# A nanobody at the active-site surface of thioredoxin

The surface covered by the binder lies around the active-site cysteines of thioredoxin, a small redox protein, and extends onto neighbouring loops and helical turns. Structures and binding effects are all computed, not measured, and may be mistaken.

Target sequence: MYTELTEDTLQNIVNDNEKVVVQYGATWCGNCRIMKPKFKKLAAENEEIPFLYVDAEKLPESRKLATVDNLPTFAIFKNGELVNQVQSNQAESLINLFNELH

Starting nanobody: QVQLQESGGGLVQAGSSLRLACAATGSTSGIDLMGWYRQAPGKQRGMVAIILIDGSTYYADSVKGRFTISRDNAKNTVYLQMNSLKPEDTATYYCHAGDSNYLPFLGDKYSYWGQGTQVTVSS

Predicted starting complex, target first:
């Protein structure tokens, strides 16, 4: 299920869910806008898993759960822990990252 | 390396307008966005308006419809037209230039700032 996070509460969400997928972005980021539809599509295909869009500029505590210095960055969490991340504008990279969650 | 110089700040009454300018000098290699951030006392520096090299614009919700960002490529200058000013717009306004793939606050790589210009809006 796709959600845009509005509170700086990503730590709580990753603790409360077995699997979480995150797109870190910003509103002014062009590659983030290109990748958002691809992220939403993957979320619609996996409704049981939280897919969260996190504005890395507005939500600094949620940003700190991964290494986010360029955008977009995608991260996968399992059982409260960061499993892996990728910084890419390619849909294939997002899909390959997601497949690591099993 | 780019240097940014703001101008146009001041003390005005609520409902007034101001126009901020930011002149960029030096190398603009690797820079594809410019914009304005503001910081009120006790608050974090927050985005106000961004303009990308392709002309796309983005605004904070609190200023939409009142503020307009524009660019004069011939002068290498970015402007912020601020209409219908409110006391809550009072802040130091900083010009920012950077790369649209990098967050402005994660170090000094691809992130350039002016010295700031004060805008004070009295009721």
């Amino acid at each position: 299920m796709y959600t845009e996070l509005t509170e700086d509460t990503l730590q709580n969400i990753v603790n409360d869910n077995e699997k979480v997928v995150v797109q870190y972005g910003a509103t002014w980021c062009g590659n983030c806008r290109i990748m958002k539809p691809k992220f939403k599509k993957l979320a619609a295909e996996n409704e049981e898993i939280p897919f969260l869009y996190v504005d890395a500029e507005k939500l600094p505590e949620s940003r700190k759960l991964a290494t986010v210095d360029n955008l977009p960055t995608f991260a996968i969490f399992k059982n409260g822990e960061l499993v892996n991340q990728v910084q890419s504008n390619q849909a294939e990279s997002l899909i390959n990252l997601f497949n690591e969650l099993h | 390396q780019v240097q940014l110089q703001e101008s146009g700040g001041g003390l005005v009454q609520a409902g007034s307008s101001l126009r901020l300018a930011c002149a960029a000098t030096g190398s603009t290699s690797g820079i594809d966005l410019m914009g304005w951030y503001r910081q009120a006392p006790g608050k974090q520096r927050g985005m106000v308006a961004i303009i990308l090299i392709d002309g796309s614009t983005y605004y904070a919700d609190s200023v939409k419809g009142r503020f307009t960002i524009s660019r004069d490529n011939a002068k290498n200058t970015v402007y912020l037209q601020m209409n219908s000013l409110k006391p809550e717009d009072t802040a130091t306004y900083y010009c920012h230039a950077g790369d649209s793939n990098y967050l402005p606050f994660l170090g000094d790589k691809y992130s350039y700032w002016g010295q700031g210009t004060q805008v004070t809006v009295s009721s």

On the target, the site comprises loop residues T27, W28, C29, A56, E57 and V68 to L71, with helical residues G30, N31, R33, P60 and R63. Numbering is sequential along each chain and follows no antibody scheme. Edits are always in the binder, and each mutant is built on and compared with the best design so far, called the working design. Initially this is the starting nanobody, which cannot be placed reliably on the target, so its residues have no assignable contacts.

## Positions in CDR2 and CDR3

I50R puts a long, positively charged side chain in place of a branched hydrophobic one in CDR2. The mutant comes out behind in the prediction. Its placement remains uncertain, and no contact explains the loss.

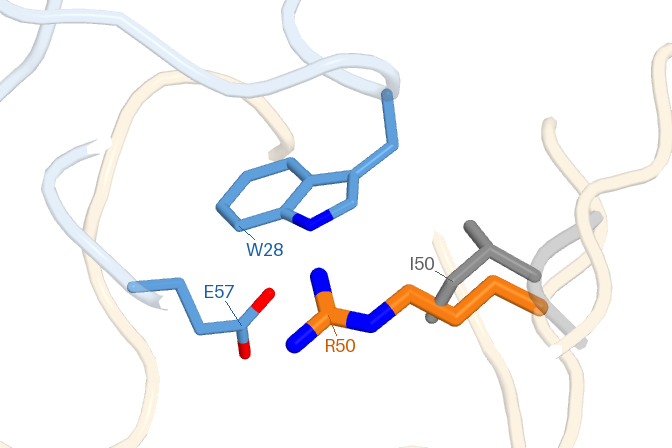
I50R beside target W28 and E57, with the old side chain in gray, the new one in orange and target residues in blue. These views use one predicted model apiece and draw its polar contacts as dashes; the discussion ignores those that don't recur across predictions.

L103H exchanges a CDR3 leucine for a more polar, aromatic histidine. Predicted affinity decreases. The complex is still poorly defined, so the loss of aliphatic surface is only a possible cause.

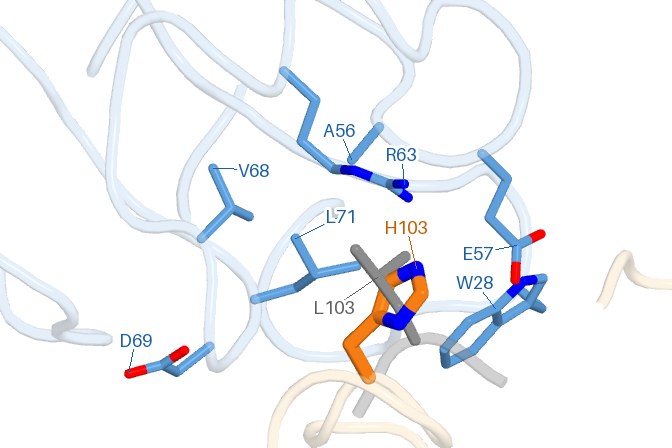
L103H among target W28, A56, E57, R63, V68, D69 and L71.

D99Y replaces a negative charge in CDR3 with an aromatic ring. Predicted binding is essentially unchanged, and the edit is not kept. Y99 only grazes target W28, apparently too lightly to matter.

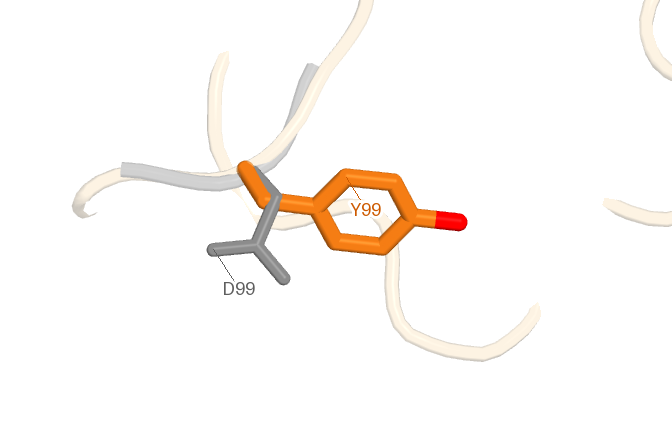
D99Y, with no target residue near enough to be drawn.

N101Y+L106I enlarges a CDR3 asparagine and moves the branch point of a leucine in the same loop. The pair is predicted to impair binding. Neither new residue has a dependable partner, and their effects cannot be separated.

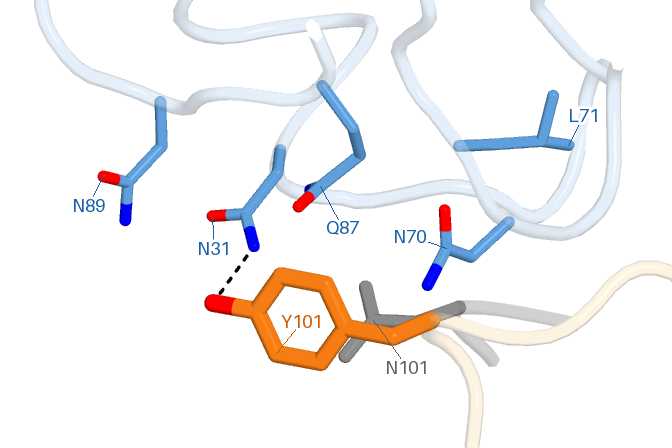
N101Y with target N31, N70, L71, Q87 and N89.

Y58D trades a CDR2 tyrosine for a short acidic side chain. The modelled interaction gets weaker. Losing the broad ring could be responsible, but the docking is too uncertain to show it.

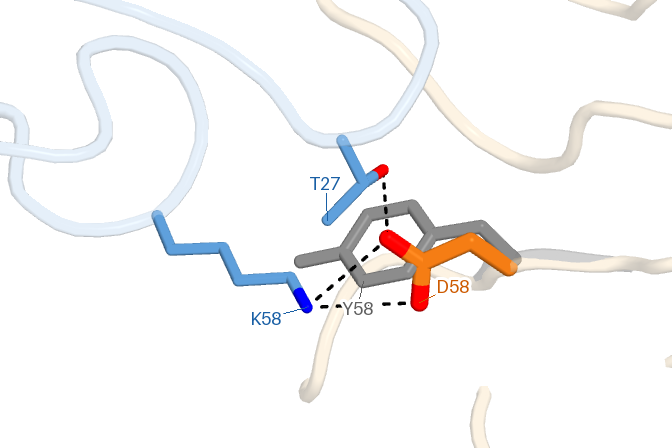
Y58D near target T27 and K58, with the old binder superposed on the new pose.

Y102N shortens a CDR3 tyrosine to a small, neutral amide. This mutant is inferior by the score. N102 has no identifiable partner, leaving the cause open.

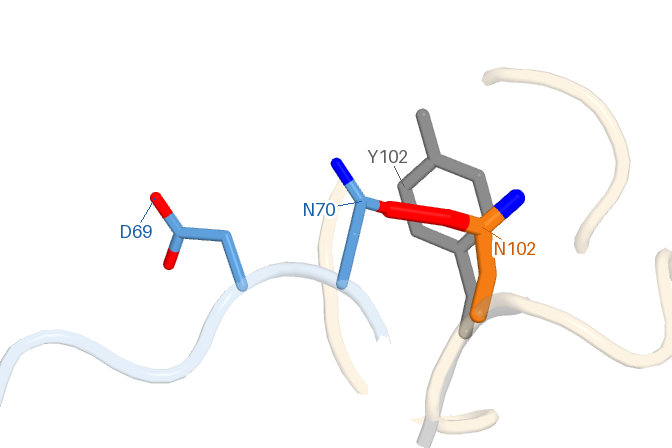
Y102N beside target D69 and N70.

I50Y substitutes an aromatic ring for the CDR2 isoleucine. Predicted affinity falls, and the binder again finds no settled position. Arginine and tyrosine are both larger and more polar than isoleucine, and either property may be unwelcome here.

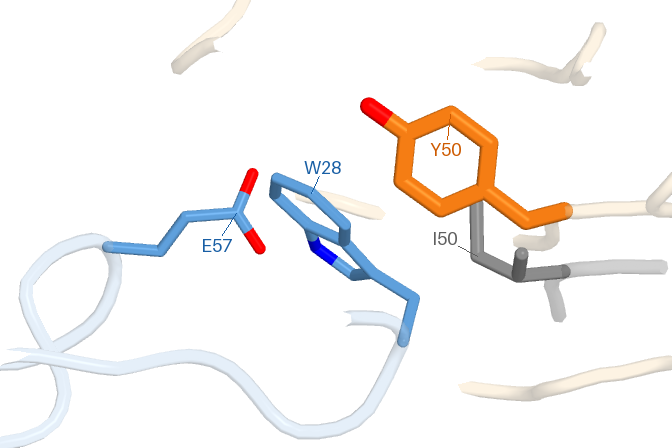
I50Y beside target W28 and E57.

Y58L keeps hydrophobic bulk in CDR2 but removes the ring and hydroxyl. It comes out behind in the prediction. Contacts remain unresolved, although the result with aspartate and leucine together suggests that tyrosine supplies something both lack.

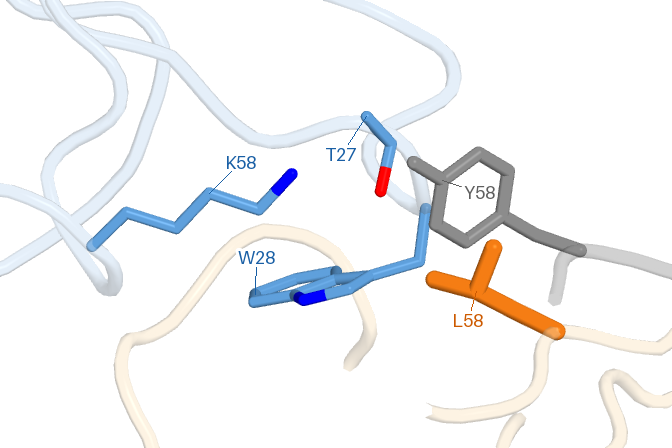
Y58L with target T27, W28 and K58.

N101T swaps the CDR3 amide for a shorter, branched alcohol. The edit is predicted to impair binding. The model offers no trustworthy contacts, but polarity alone seems insufficient at this position.

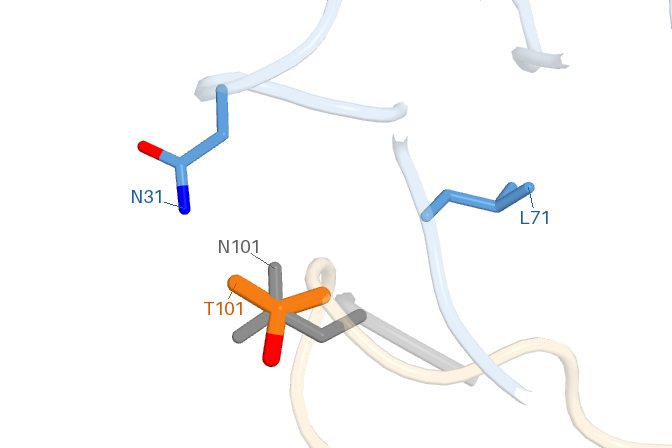
N101T near target N31 and L71.

## CDR1 and the adjoining CDR2 loop

L33Y enlarges a CDR1 leucine to tyrosine. The modelled interaction weakens. With the binder's orientation still in doubt, there is no structural explanation.

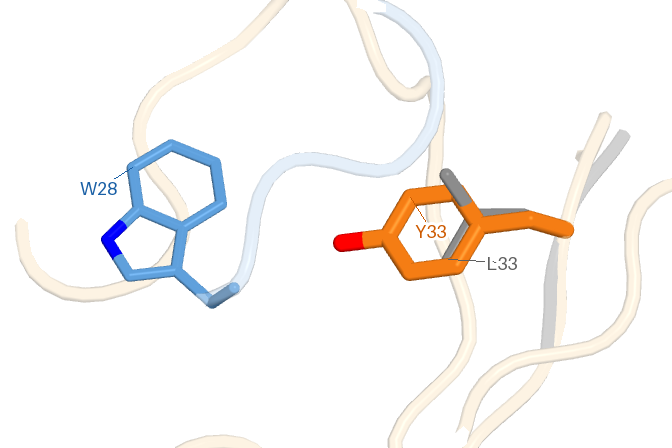
L33Y near target W28, with the old binder superposed on the new pose.

L33G+L52I removes that CDR1 side chain and converts a CDR2 leucine to its isomer. The mutant is inferior by the score. Glycine gives up hydrophobic surface and loosens the backbone, but no contacts can be assigned and neither edit can be singled out.

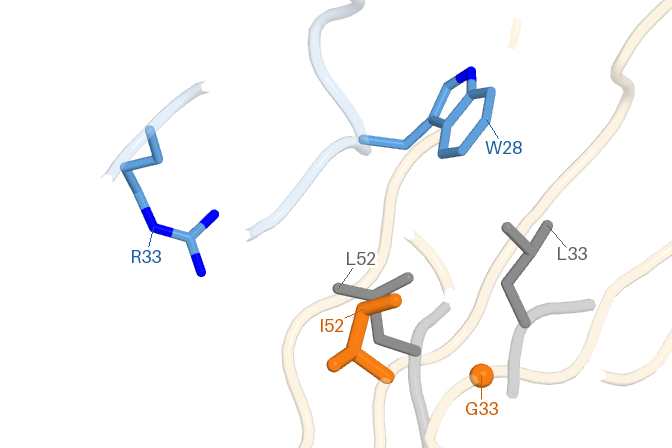
L33G+L52I with target W28 and R33.

L52Y places a larger, aromatic side chain at the same CDR2 position. Predicted affinity decreases. The unsettled complex does not reveal why.

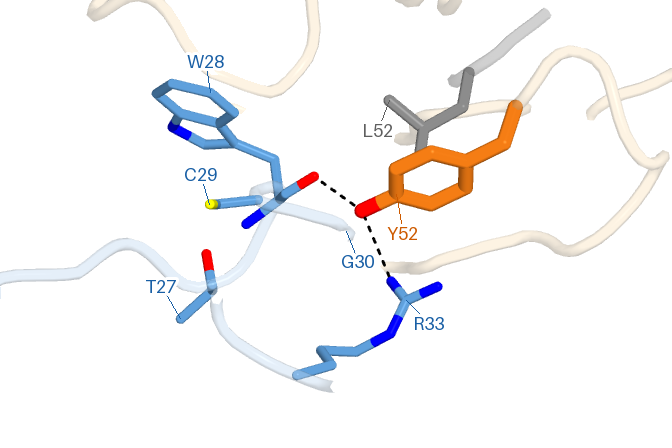
L52Y beside target T27, W28, C29, G30 and R33.

## The middle of CDR3

S100W replaces a small serine with the bulkiest side chain. It comes out behind in the prediction, so the starting nanobody remains the working design. W100 gains no reliable contact, and crowding is only a conjecture.

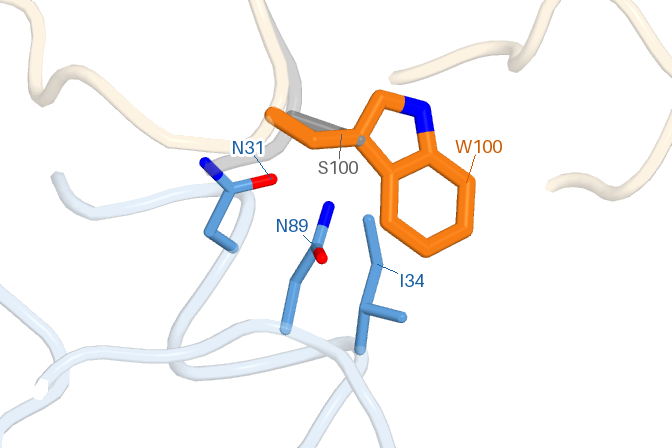
S100W near target N31, I34 and N89, with the old binder superposed on the new pose.

Y102R exchanges the CDR3 tyrosine, which has no assigned partner, for a flexible, positively charged arginine. Predicted affinity increases greatly, and this mutant becomes the working design. The binder now takes a defined position, with R102 hydrogen-bonded to target N70. Arginine's reach and hydrogen-bond donors probably suit this polar loop, and its charge may complement the adjacent target D69, although no salt bridge is assigned. That reading also fits the poorer result with the short, uncharged asparagine.

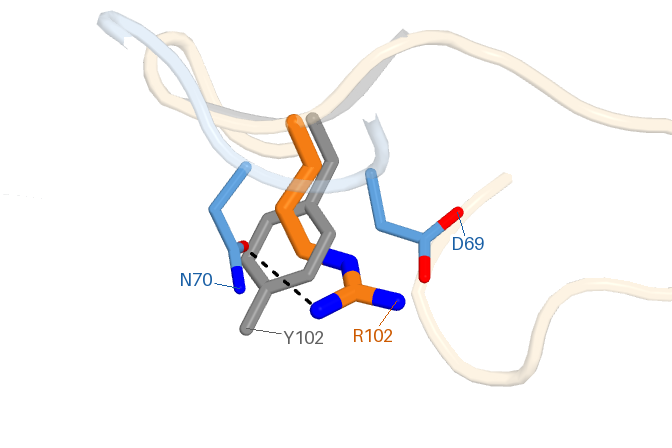
Y102R beside target D69 and N70.

## Residues facing target W28 and the V68 to L71 loop

I50L alters the branching of a CDR2 residue that, in the working design, rests against target W28. The mutant is about level by the score and is not adopted. L50 lies against the same indole ring, which seems to accept either aliphatic shape.

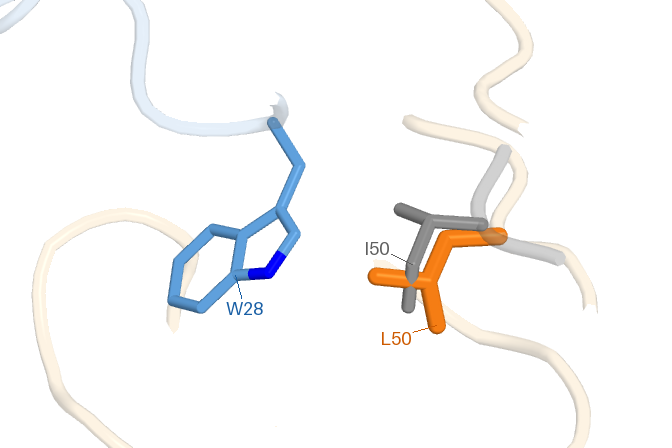
I50L beside target W28.

L103M edits a CDR3 leucine that nestles against target A56, V68 and L71 and forms a backbone-to-backbone hydrogen bond with D69. The edit is predicted to improve binding and is carried forward. M103 retains these interactions and also reaches target E57 and the surface of D69. Elsewhere, binder Y58 comes to lie against target R33, and binder F105 against target R63. The longer, unbranched methionine probably fits this largely hydrophobic hollow more fully and lets its neighbours settle closer. A rigid, polar histidine would suit it less well, consistent with that earlier mutant.

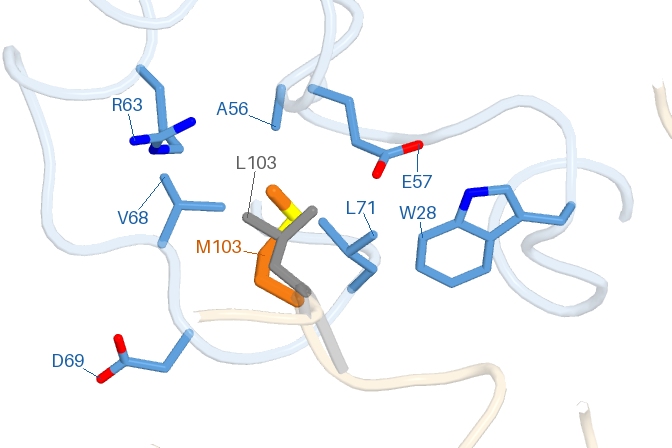
L103M among target W28, A56, E57, R63, V68, D69 and L71.

I50L+D99N combines the CDR2 isomer swap with removal of a CDR3 charge. Beforehand, I50 sits against target W28 and D99 just brushes it. The modelled interaction gets stronger, and both edits enter the working design. L50 and N99 meet W28 much as their predecessors did, while binder Y58 loses its packing against target R33, so the contacts do not explain the gain. I50L was neutral alone, which hints at D99N, but that comparison preceded L103M and D99N is never tested by itself. Charge removal is not an established cause either, since D99Y made little difference to the starting design.

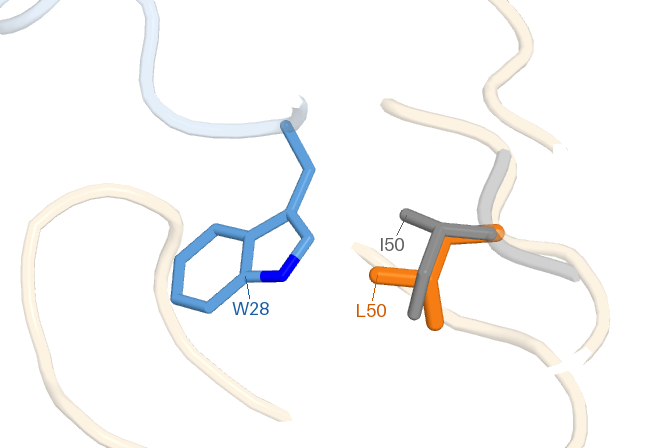
I50L, from the I50L+D99N mutant, beside target W28.

P104W replaces a CDR3 proline that fits against target W28 and E57 with a large indole. Predicted affinity decreases sharply, and the proline stays. W104 donates a hydrogen bond to E57 but loses the close packing against both residues. Proline probably provides a compact fit and a fixed loop shape, for which the new bond cannot compensate.

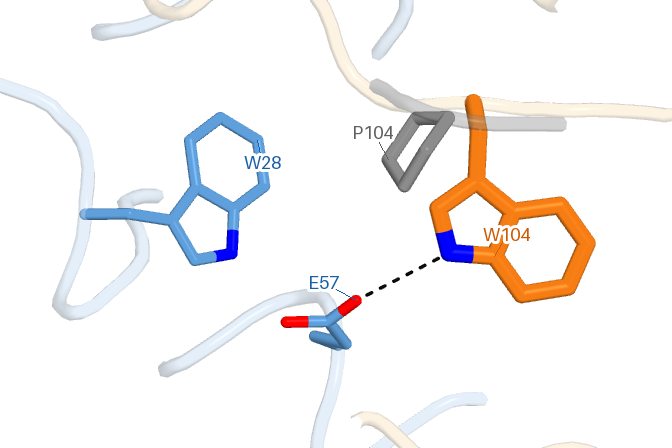
P104W beside target W28 and E57.

## The assembled interface

The best design overall carries I50L+D99N+Y102R+L103M. It comes out far ahead of the starting nanobody in the prediction, and its interface is modelled with confidence.

Final nanobody: QVQLQESGGGLVQAGSSLRLACAATGSTSGIDLMGWYRQAPGKQRGMVALILIDGSTYYADSVKGRFTISRDNAKNTVYLQMNSLKPEDTATYYCHAGNSNRMPFLGDKYSYWGQGTQVTVSS

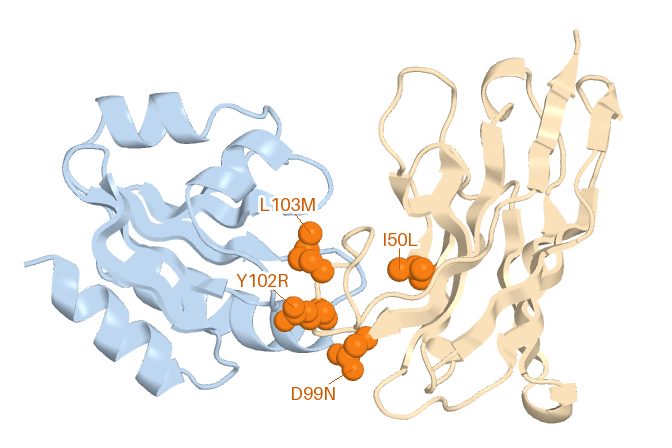
The whole final complex, with the target in pale blue, the binder in pale orange and side chains that differ from the start as orange spheres.

The predictions favor a binder whose CDR3 runs along the target's V68 to L71 loop, with main-chain hydrogen bonds from binder N101 to target L71 and from M103 to target D69. Position 101 does best as asparagine, which also hydrogen-bonds to target N31. Position 102 favors the long, positive arginine that reaches target N70, the source of the large predicted gain. Position 103 favors a flexible hydrophobic chain among target A56, V68 and L71. The compact P104 fits against target W28 and E57, while F105, never varied, covers target R63 and D69.

Outside CDR3, the predictions favor a medium aliphatic residue at binder position 50 against target W28, and tyrosine at 58, which lies against target T27 and W28 and hydrogen-bonds to R33. Framework Y37, also never varied, both touches and hydrogen-bonds to target E57. Asparagine at 99 is favored only as tested, together with L50.

The clearest edit to avoid is tryptophan at 104, which trades packing for a hydrogen bond. The predictions also disfavor arginine or tyrosine at 50, aspartate or leucine at 58, tyrosine at 33 or 52, tryptophan at 100, threonine at 101, asparagine at 102 and histidine at 103. These latter warnings are more tentative, because they come from a binder without a settled position on the target.